The target is an AMIN-like domain-containing protein from Lentzea.

Target sequence: MKRFAAALIAVGTALSVVPQAAAAEYAELTNVRTGRHATFDRVVFDLTGGQPQDSASVVAQPENCGSGKPISAPGVEFLEVRLTPADAHGYTGSRNFTTPDLANVRSVVFTCDFEADLSIAIGLGRANAGYRAFFLTSPPRYVVDIDH

Starting nanobody, numbered sequentially along the chain: QVQLVESGGGLVQAGGSLRLSCAVSGRIFSIPAMGWFRQAPGKEREFVATIYWSDGSTLYADSVKGRFTISRDTAKNMVFLQMNSLKIEDTALYYCAVASGIYKRPLITPDDYQYWGQGTQVTVSS

Backbone model:
């Protein structure tokens, strides 16, 4: 018995020094905001709930996730972000809109909102733009910055 | 809940060496990169070094290239800064930082980093 050793606790205290991976938590998109900054355009996805897992990829053409059909929107290429698990069921704004006041971002288009997969494509006026995408708290939000 | 704790600062004579350490604790989804920044009195926080977590590639400010080395221990989520050939102008409060998110650009500005430590003082005397 051991255990004790188990003092696992003493050994376990070494484990408490190492950060643990966070589990993805369900989020709901409630609002989308945009703004032009000095060197980048910002798209903000306001969230409630927890922090989901995110991914991003550049695609030439946004497509509806259910039908596979292309979605018409301005952009020479699109940064598609995906949040899982998440939905936008409570979101009441436009799901396909243009952003004429921004320098590089041209459009925001929802591509998937189904079975806890939420994906949104951001249409870009220039190819190969630098970008970053990250979560903030207080309030919870997912932020995508697109370099000019 | 995410906490960064720096250590290893102190007083050293010019030409000397110090090694800073930073440990990340708490719940975090992933660590794409960690970096070191510094702030001297009356100056803005400036970039020192970044290490990318997946492949260990590094970036350095021109002012420290060849003198400072950033390294990582991915198993313990720690980052280190070996500072050699220290100069008086290296005197500053040194901050460890974690970038969290997806990026396609060099991570060399404070705004690229979401979590910060409290800093450890490095003072270089002649």
């Amino acid at each position: 018995m051991k255990r004790f050793a188990a003092a696992l606790i003493a050994v376990g205290t070494a484990l408490s020094v190492v950060p643990q991976a966070a589990a993805a938590e369900y989020a709901e998109l409630t609002n989308v905001r945009t703004g032009r900054h000095a060197t980048f355009d910002r798209v903000v996805f306001d969230l409630t709930g927890g922090q989901p897992q995110d991914s991003a990829s550049v695609v030439a053409q946004p497509e509806n996730c259910g039908s596979g059909k292309p979605i018409s929107a301005p952009g020479v290429e699109f940064l598609e972000v995906r949040l899982t698990p998440a939905d936008a069921h409570g979101y009441t704004g436009s799901r396909n809109f243009t952003t004429p006041d921004l320098a590089n971002v041209r459009s925001v288009v929802f591509t998937c909102d189904f079975e806890a997969d939420l994906s949104i494509a951001i249409g870009l006026g220039r190819a190969n733009a630098g970008y970053r995408a990250f979560f903030l708290t207080s309030p919870p939000r997912y932020v995508v910055d697109i370099d000019h | 809940q995410v906490q960064l704790v720096e250590s290893g600062g102190g007083l050293v004579q010019a030409g000397g060496s110090l090694r800073l350490s930073c440990a990340v604790s708490g719940r975090i989804f992933s660590i794409p990169a960690m970096g070191w920044f510094r702030q001297a009195p009356g100056k803005e926080r400036e970039f020192v070094a970044t290490i990318y977590w997946s492949d260990g590639s590094t970036l350095y400010a021109d002012s420290v290239k060849g003198r400072f080395t950033i390294s990582r221990d991915t198993a313990k989520n720690m980052v280190f800064l070996q500072m050699n050939s220290l100069k008086i102008e290296d005197t500053a409060l040194y901050y460890c930082a974690v970038a969290s998110g997806i990026y396609k650009r060099p991570l060399i500005t404070p705004d690229d980093y979401q979590y910060w430590g409290q800093g450890t003082q490095v003072t270089v005397s002649s």

All structures and binding effects described here are computed estimates, and none has been tested by experiment.

## Candidate 1: S100K+D112Y

Both mutations fall in the nanobody's CDR3, where S100 grazes the target's F134 and D112 grazes its R132. The variant's predicted affinity drops sharply, and the starting design remains the incumbent.

The model cannot place this candidate reliably. Larger side chains may crowd the interface, and an acid near an arginine is lost, but the two effects cannot be separated.

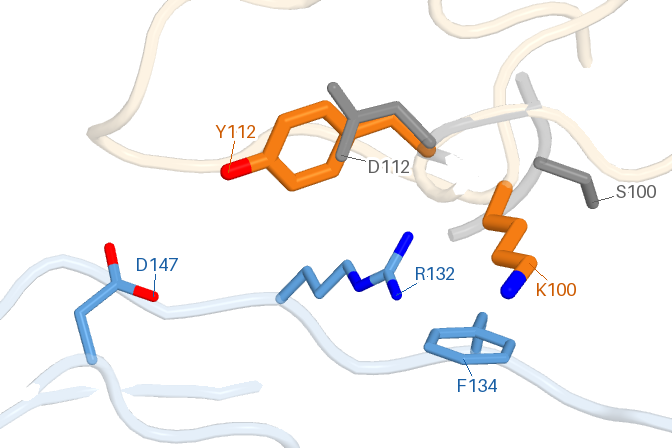
S100K+D112Y is overlaid on the earlier pose near target R132, F134 and D147, with old side chains gray, new ones orange and target residues blue. In every panel, a dashed line is a polar contact in that particular model; the text counts only contacts that most of the models share.

## Candidate 2: Q114Y

Q114, in CDR3, lightly brushes the target's F134 and F135. In the predictions, Q114Y seems to diminish affinity greatly, so it is dropped.

No dependable complex emerges. An aromatic ring beside phenylalanines sounds attractive, but this spot may lack room for one.

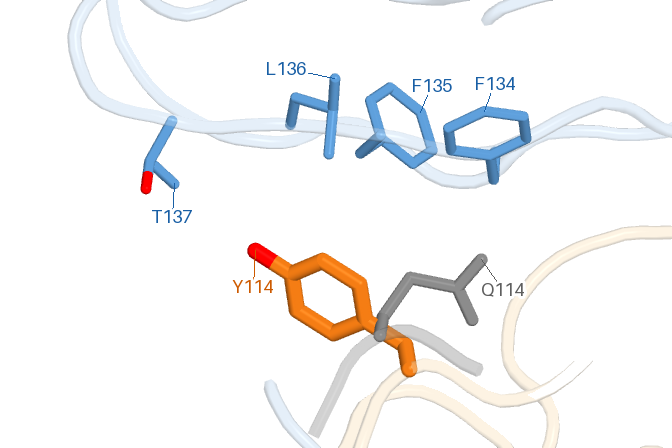
Q114Y is shown with target F134, F135 and L136.

## Candidate 3: F29M+K104I

F29, in CDR1, rests against the target's A22, A23 and Q51. K104, in CDR3, lies against target Y131 and shares a backbone hydrogen bond with it. Think of F29M+K104I as a large downgrade to predicted binding, leaving the incumbent in place.

The binding mode becomes uncertain. Losing the flat ring at 29 could be responsible, as could putting a branched hydrophobe at 104.

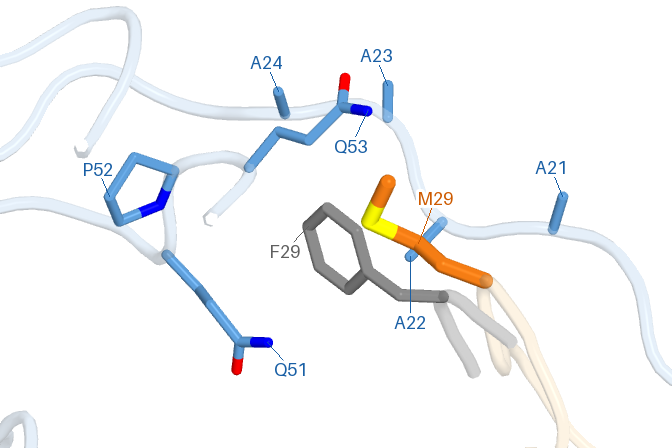
F29M is overlaid on the earlier pose beside target A22, A23 and Q51.

## Candidate 4: I28F+K104N

I28, in CDR1, hydrogen bonds through its backbone to target Q20 and A22, while K104 sits against target Y131. For this pair, predicted binding moves upward, and the candidate becomes the incumbent.

F28 leans on target P19 and keeps the bond to A22, though not to Q20. N104 retains the Y131 contacts, nestles against target G130, and uses its side chain to hydrogen bond to the backbone of A129 and Y131. Either a ring against proline or an amide against exposed backbone could explain the gain.

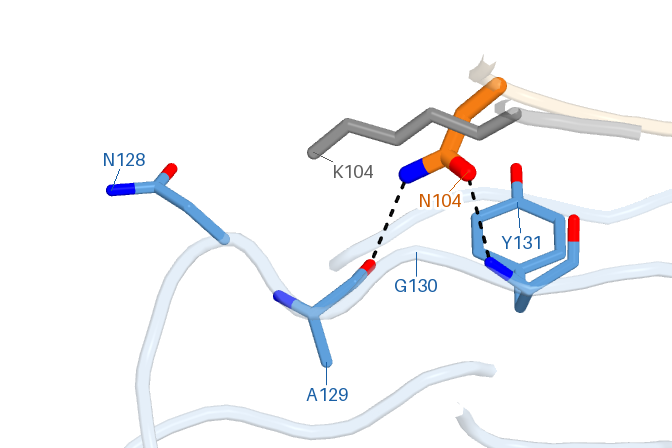
K104N is shown with target A129, G130 and Y131.

## Candidate 5: N104W

The incumbent's N104 engages the target from A129 to Y131 through close contact and hydrogen bonds. The call for N104W is that modelled binding is far down, and asparagine stays.

The model finds no convincing placement. Since both lysine and asparagine fit here, the likely obstacle is tryptophan's rigid bulk.

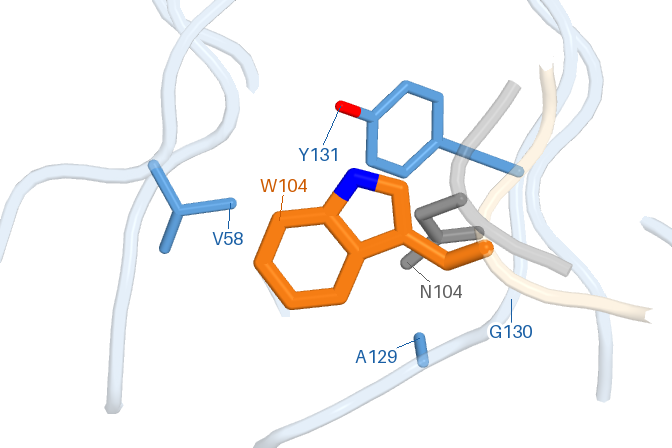
N104W is overlaid on the earlier pose near target A129, G130 and Y131.

## Candidate 6: F28I+Y52K

F28 touches target P19 and bonds to the backbone of A22, whereas Y52, in CDR2, has no consistent contact with the target. The variant's predicted affinity increases, making it the new incumbent.

The restored I28 only skims target Q20 and A22, and K52 makes no lasting contact either. Elsewhere, the nanobody's R105 settles against target G130. These contacts do not readily explain the improvement.

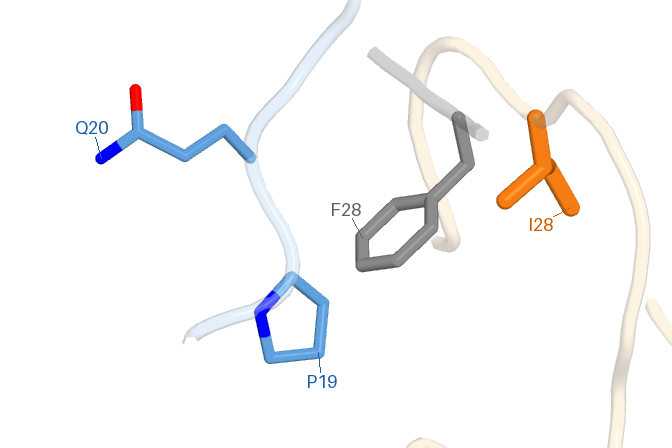
F28I is shown with target P19 and Q20.

## Candidate 7: A99L+D112T

A99, at the base of CDR3, does not engage the target, while D112 now forms a salt bridge with target R132. A99L+D112T seems to weaken predicted affinity severely and is not kept.

L99 stays off the target, and T112 only grazes R132. The nanobody also loses the contact of Y103 with R132 and of N104 with G130. Removing the acid is a plausible cause, consistent with candidate 1, although leucine might also distort the loop.

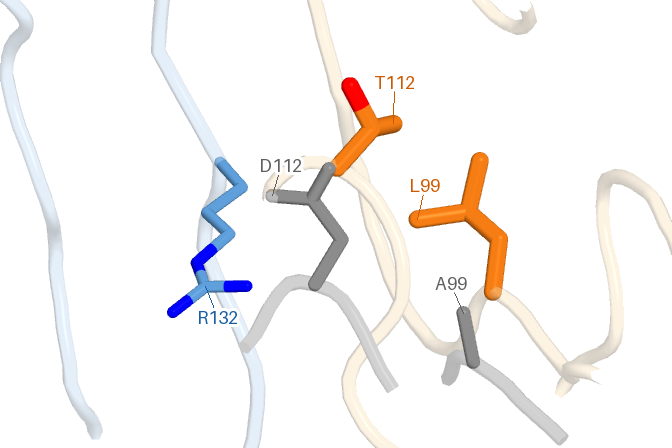
D112T and A99L are shown with target R132.

## Candidate 8: I102L+R105N

In CDR3, I102 covers target D54, S55 and A56 and forms a backbone hydrogen bond with A133. R105 touches target G130 and makes a salt bridge to D147, despite lying near the positive R132. Think of this pair as a major downgrade to expected binding; the incumbent stands.

L102 preserves the old contacts and adds packing against A133, but N105 merely brushes Y131 and R132. The nanobody's S100, G101 and Q114 gain contacts along target A133 to F135, while Y103 leaves R132 and N104 loses its backbone bond to Y131. The missing salt bridge and rearranged loop may outweigh those gains.

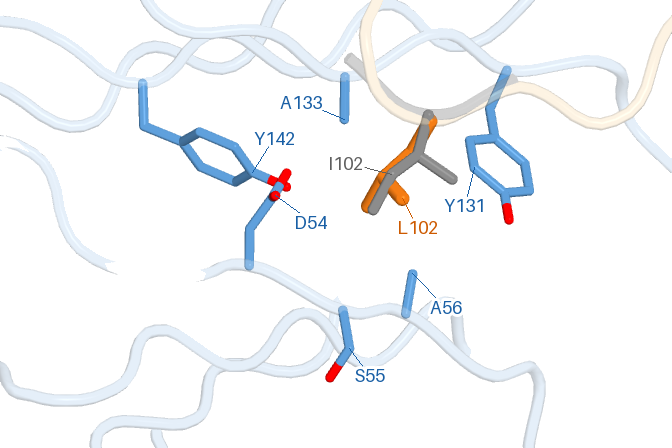
I102L is shown with target D54, S55, A56 and A133.

## Candidate 9: N104K

N104 still hydrogen bonds to the target backbone at A129 and Y131 and touches G130. With N104K, the direction of predicted binding is upward, and this becomes the incumbent.

K104 keeps only the packing and backbone bond with Y131. The nanobody's I28 regains its backbone bonds to Q20 and A22, and R105 trades packing on G130 and D147 for Y131. Its R27 loses a salt bridge to target E25. Better overall seating may account for the gain, so asparagine's extra bonds were not necessarily what helped candidate 4.

The incumbent now differs from the start only by Y52K, which points to that mutation as helpful, presumably indirectly.

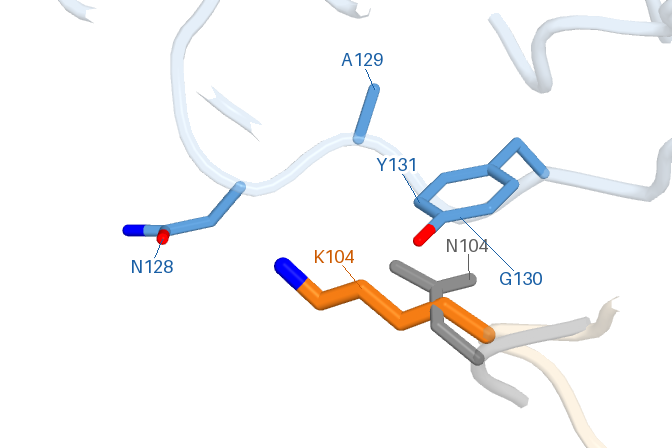
N104K is shown with target A129, G130 and Y131.

## Candidate 10: P32V

P32, in CDR1, has no regular contact with the target. Here the call is that computed binding is up, and P32V is carried forward.

V32 does not engage the target either, so contacts offer no explanation. Replacing proline may let the loop adopt a more suitable shape.

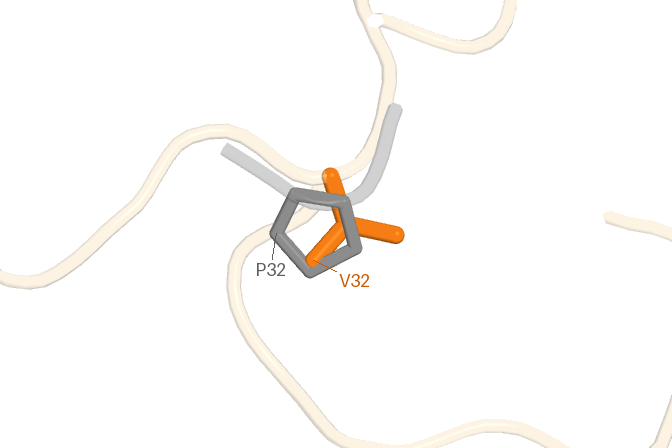
P32V is shown, with no target residue close enough to draw.

## Candidate 11: R105T

R105 lies against target Y131, sits near R132 and pairs with the acidic D147. The variant's predicted affinity decreases, so arginine is retained.

T105 still touches Y131, and the nanobody's D111 gains a hydrogen bond to R132, but the salt bridge disappears. This single mutation suggests that pairing with D147 is worth more than relieving repulsion from R132, in line with candidate 8.

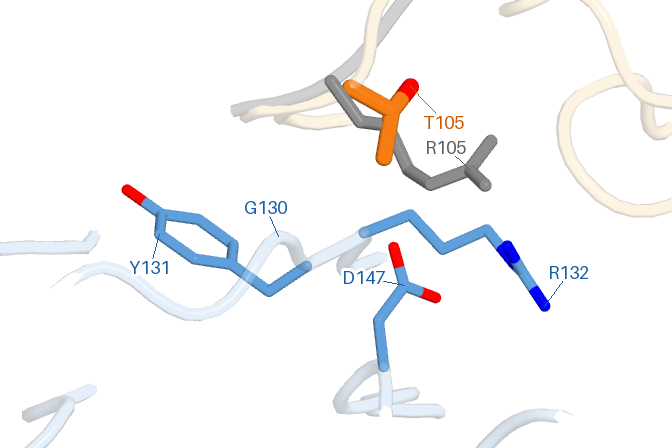
R105T is shown with target Y131, R132 and D147.

## Candidate 12: F29L+Y103K

F29 now spans target A22, A24 and Q51, and Y103, in CDR3, lies against target R132. The pair seems to cut modelled affinity steeply and is discarded.

The nanobody sits differently, with R105 now packing against D147. L29 reaches only A22, and K103 still touches R132. Reduced coverage at 29 and a positive charge beside arginine are both plausible costs.

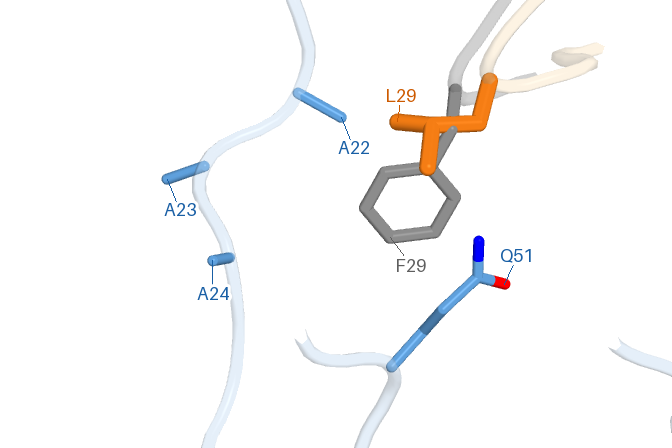
F29L is shown with target A22, A24 and Q51.

## Candidate 13: F29L+Y103E

The same nanobody residues change: F29, against target A22, A24 and Q51, and Y103, against R132. Think of this combination as a heavy downgrade to predicted binding, with the incumbent unchanged.

No reliable pose is found, even though glutamate could complement R132. Since both charges fare badly at 103, the shared F29L or the loss of tyrosine's ring is a likelier cause than charge alone.

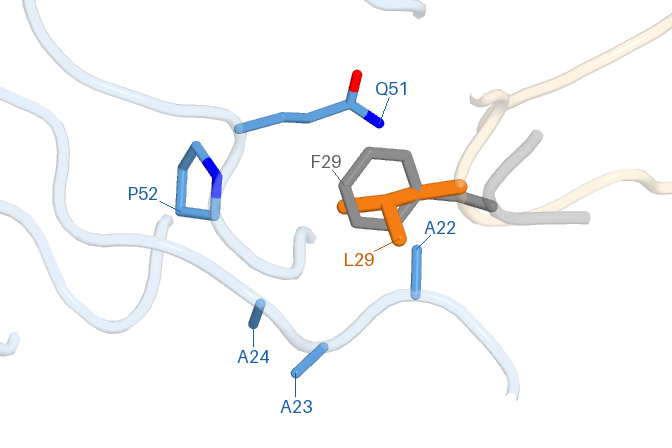
F29L is shown near target A22, A24, Q51 and P52.

## Candidate 14: G101I

G101, in CDR3, makes glancing contact with target A133 and F134. For G101I, predicted binding heads sharply downward, and glycine stays.

The model cannot settle on a complex. Glycine probably lets the loop approach the target strand closely, or permits a backbone shape that isoleucine resists.

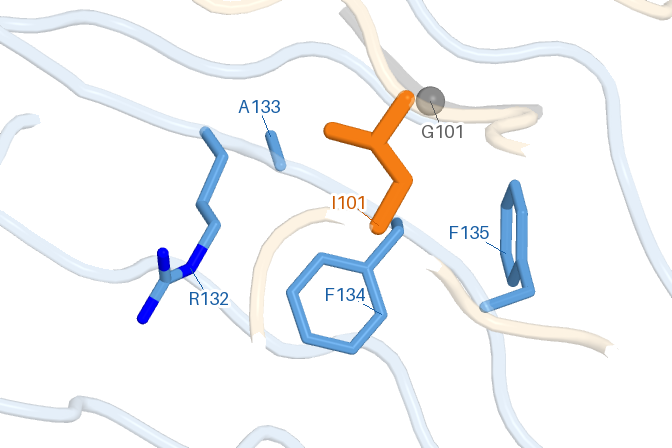
G101I is overlaid on the earlier pose beside target A133 and F134.

## Candidate 15: F29T+I102Y

F29 contacts target A22, A24 and Q51, while I102 covers D54 to A56 and bonds to the backbone of A133. The call for this pair is that expected binding is far down, so the incumbent holds.

T29 hydrogen bonds to Q51 but loses the ring's packing. Y102 keeps the old contacts and adds a hydrogen bond to the backbone of D54, and the nanobody's R27 now touches A22. The new polar contacts may not repay the lost hydrophobic surface, though tyrosine could carry its own cost.

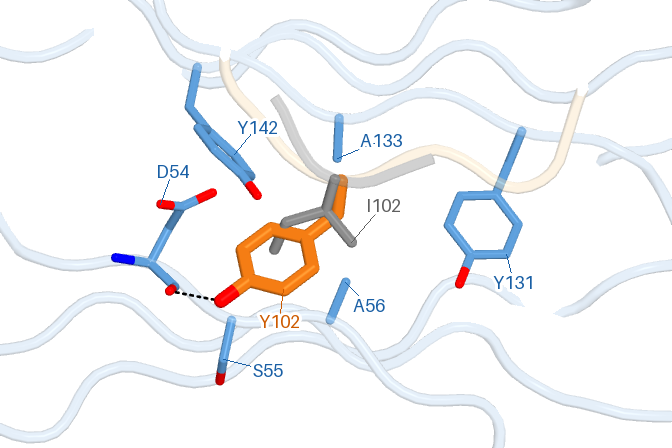
I102Y is shown with target D54, S55, A56 and A133.

## What the target wants

The best design is candidate 10, which amounts to the start plus Y52K+P32V. It has a confidently modelled interface and is predicted to bind far better than the start.

Final sequence: QVQLVESGGGLVQAGGSLRLSCAVSGRIFSIVAMGWFRQAPGKEREFVATIKWSDGSTLYADSVKGRFTISRDTAKNMVFLQMNSLKIEDTALYYCAVASGIYKRPLITPDDYQYWGQGTQVTVSS

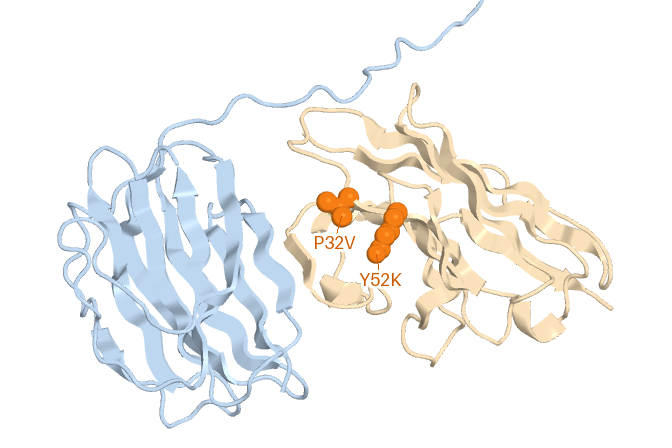
The final complex shows the target in pale blue, the nanobody in pale orange and side chains that differ from the start as orange spheres.

The predictions favor a CDR3 lying along the target strand that runs from Y131 to L136, held by backbone bonds from I102 to A133 and from K104 to Y131. They favor glycine at 101, a slender lysine over tryptophan at 104, arginine at 105 for target D147, and glutamine at 114 against F134 and L136. The evidence comes only from paired mutations for keeping isoleucine at 102 over target D54 to A56, and for flanking R132 with tyrosine at 103 and aspartate at 112.

At a second patch, the nanobody's I28 bonds to the backbone of target Q20, and its framework residues V24 and N77 touch P19. Phenylalanine appears preferred at 29, against A22, A24 and Q51, although it was never replaced alone. Away from the contacts, the predictions favor lysine at 52 and valine at 32.

They argue against adding bulk at 101, 104 or 114, removing the salt bridges, and assuming that extra hydrogen bonds mean tighter binding.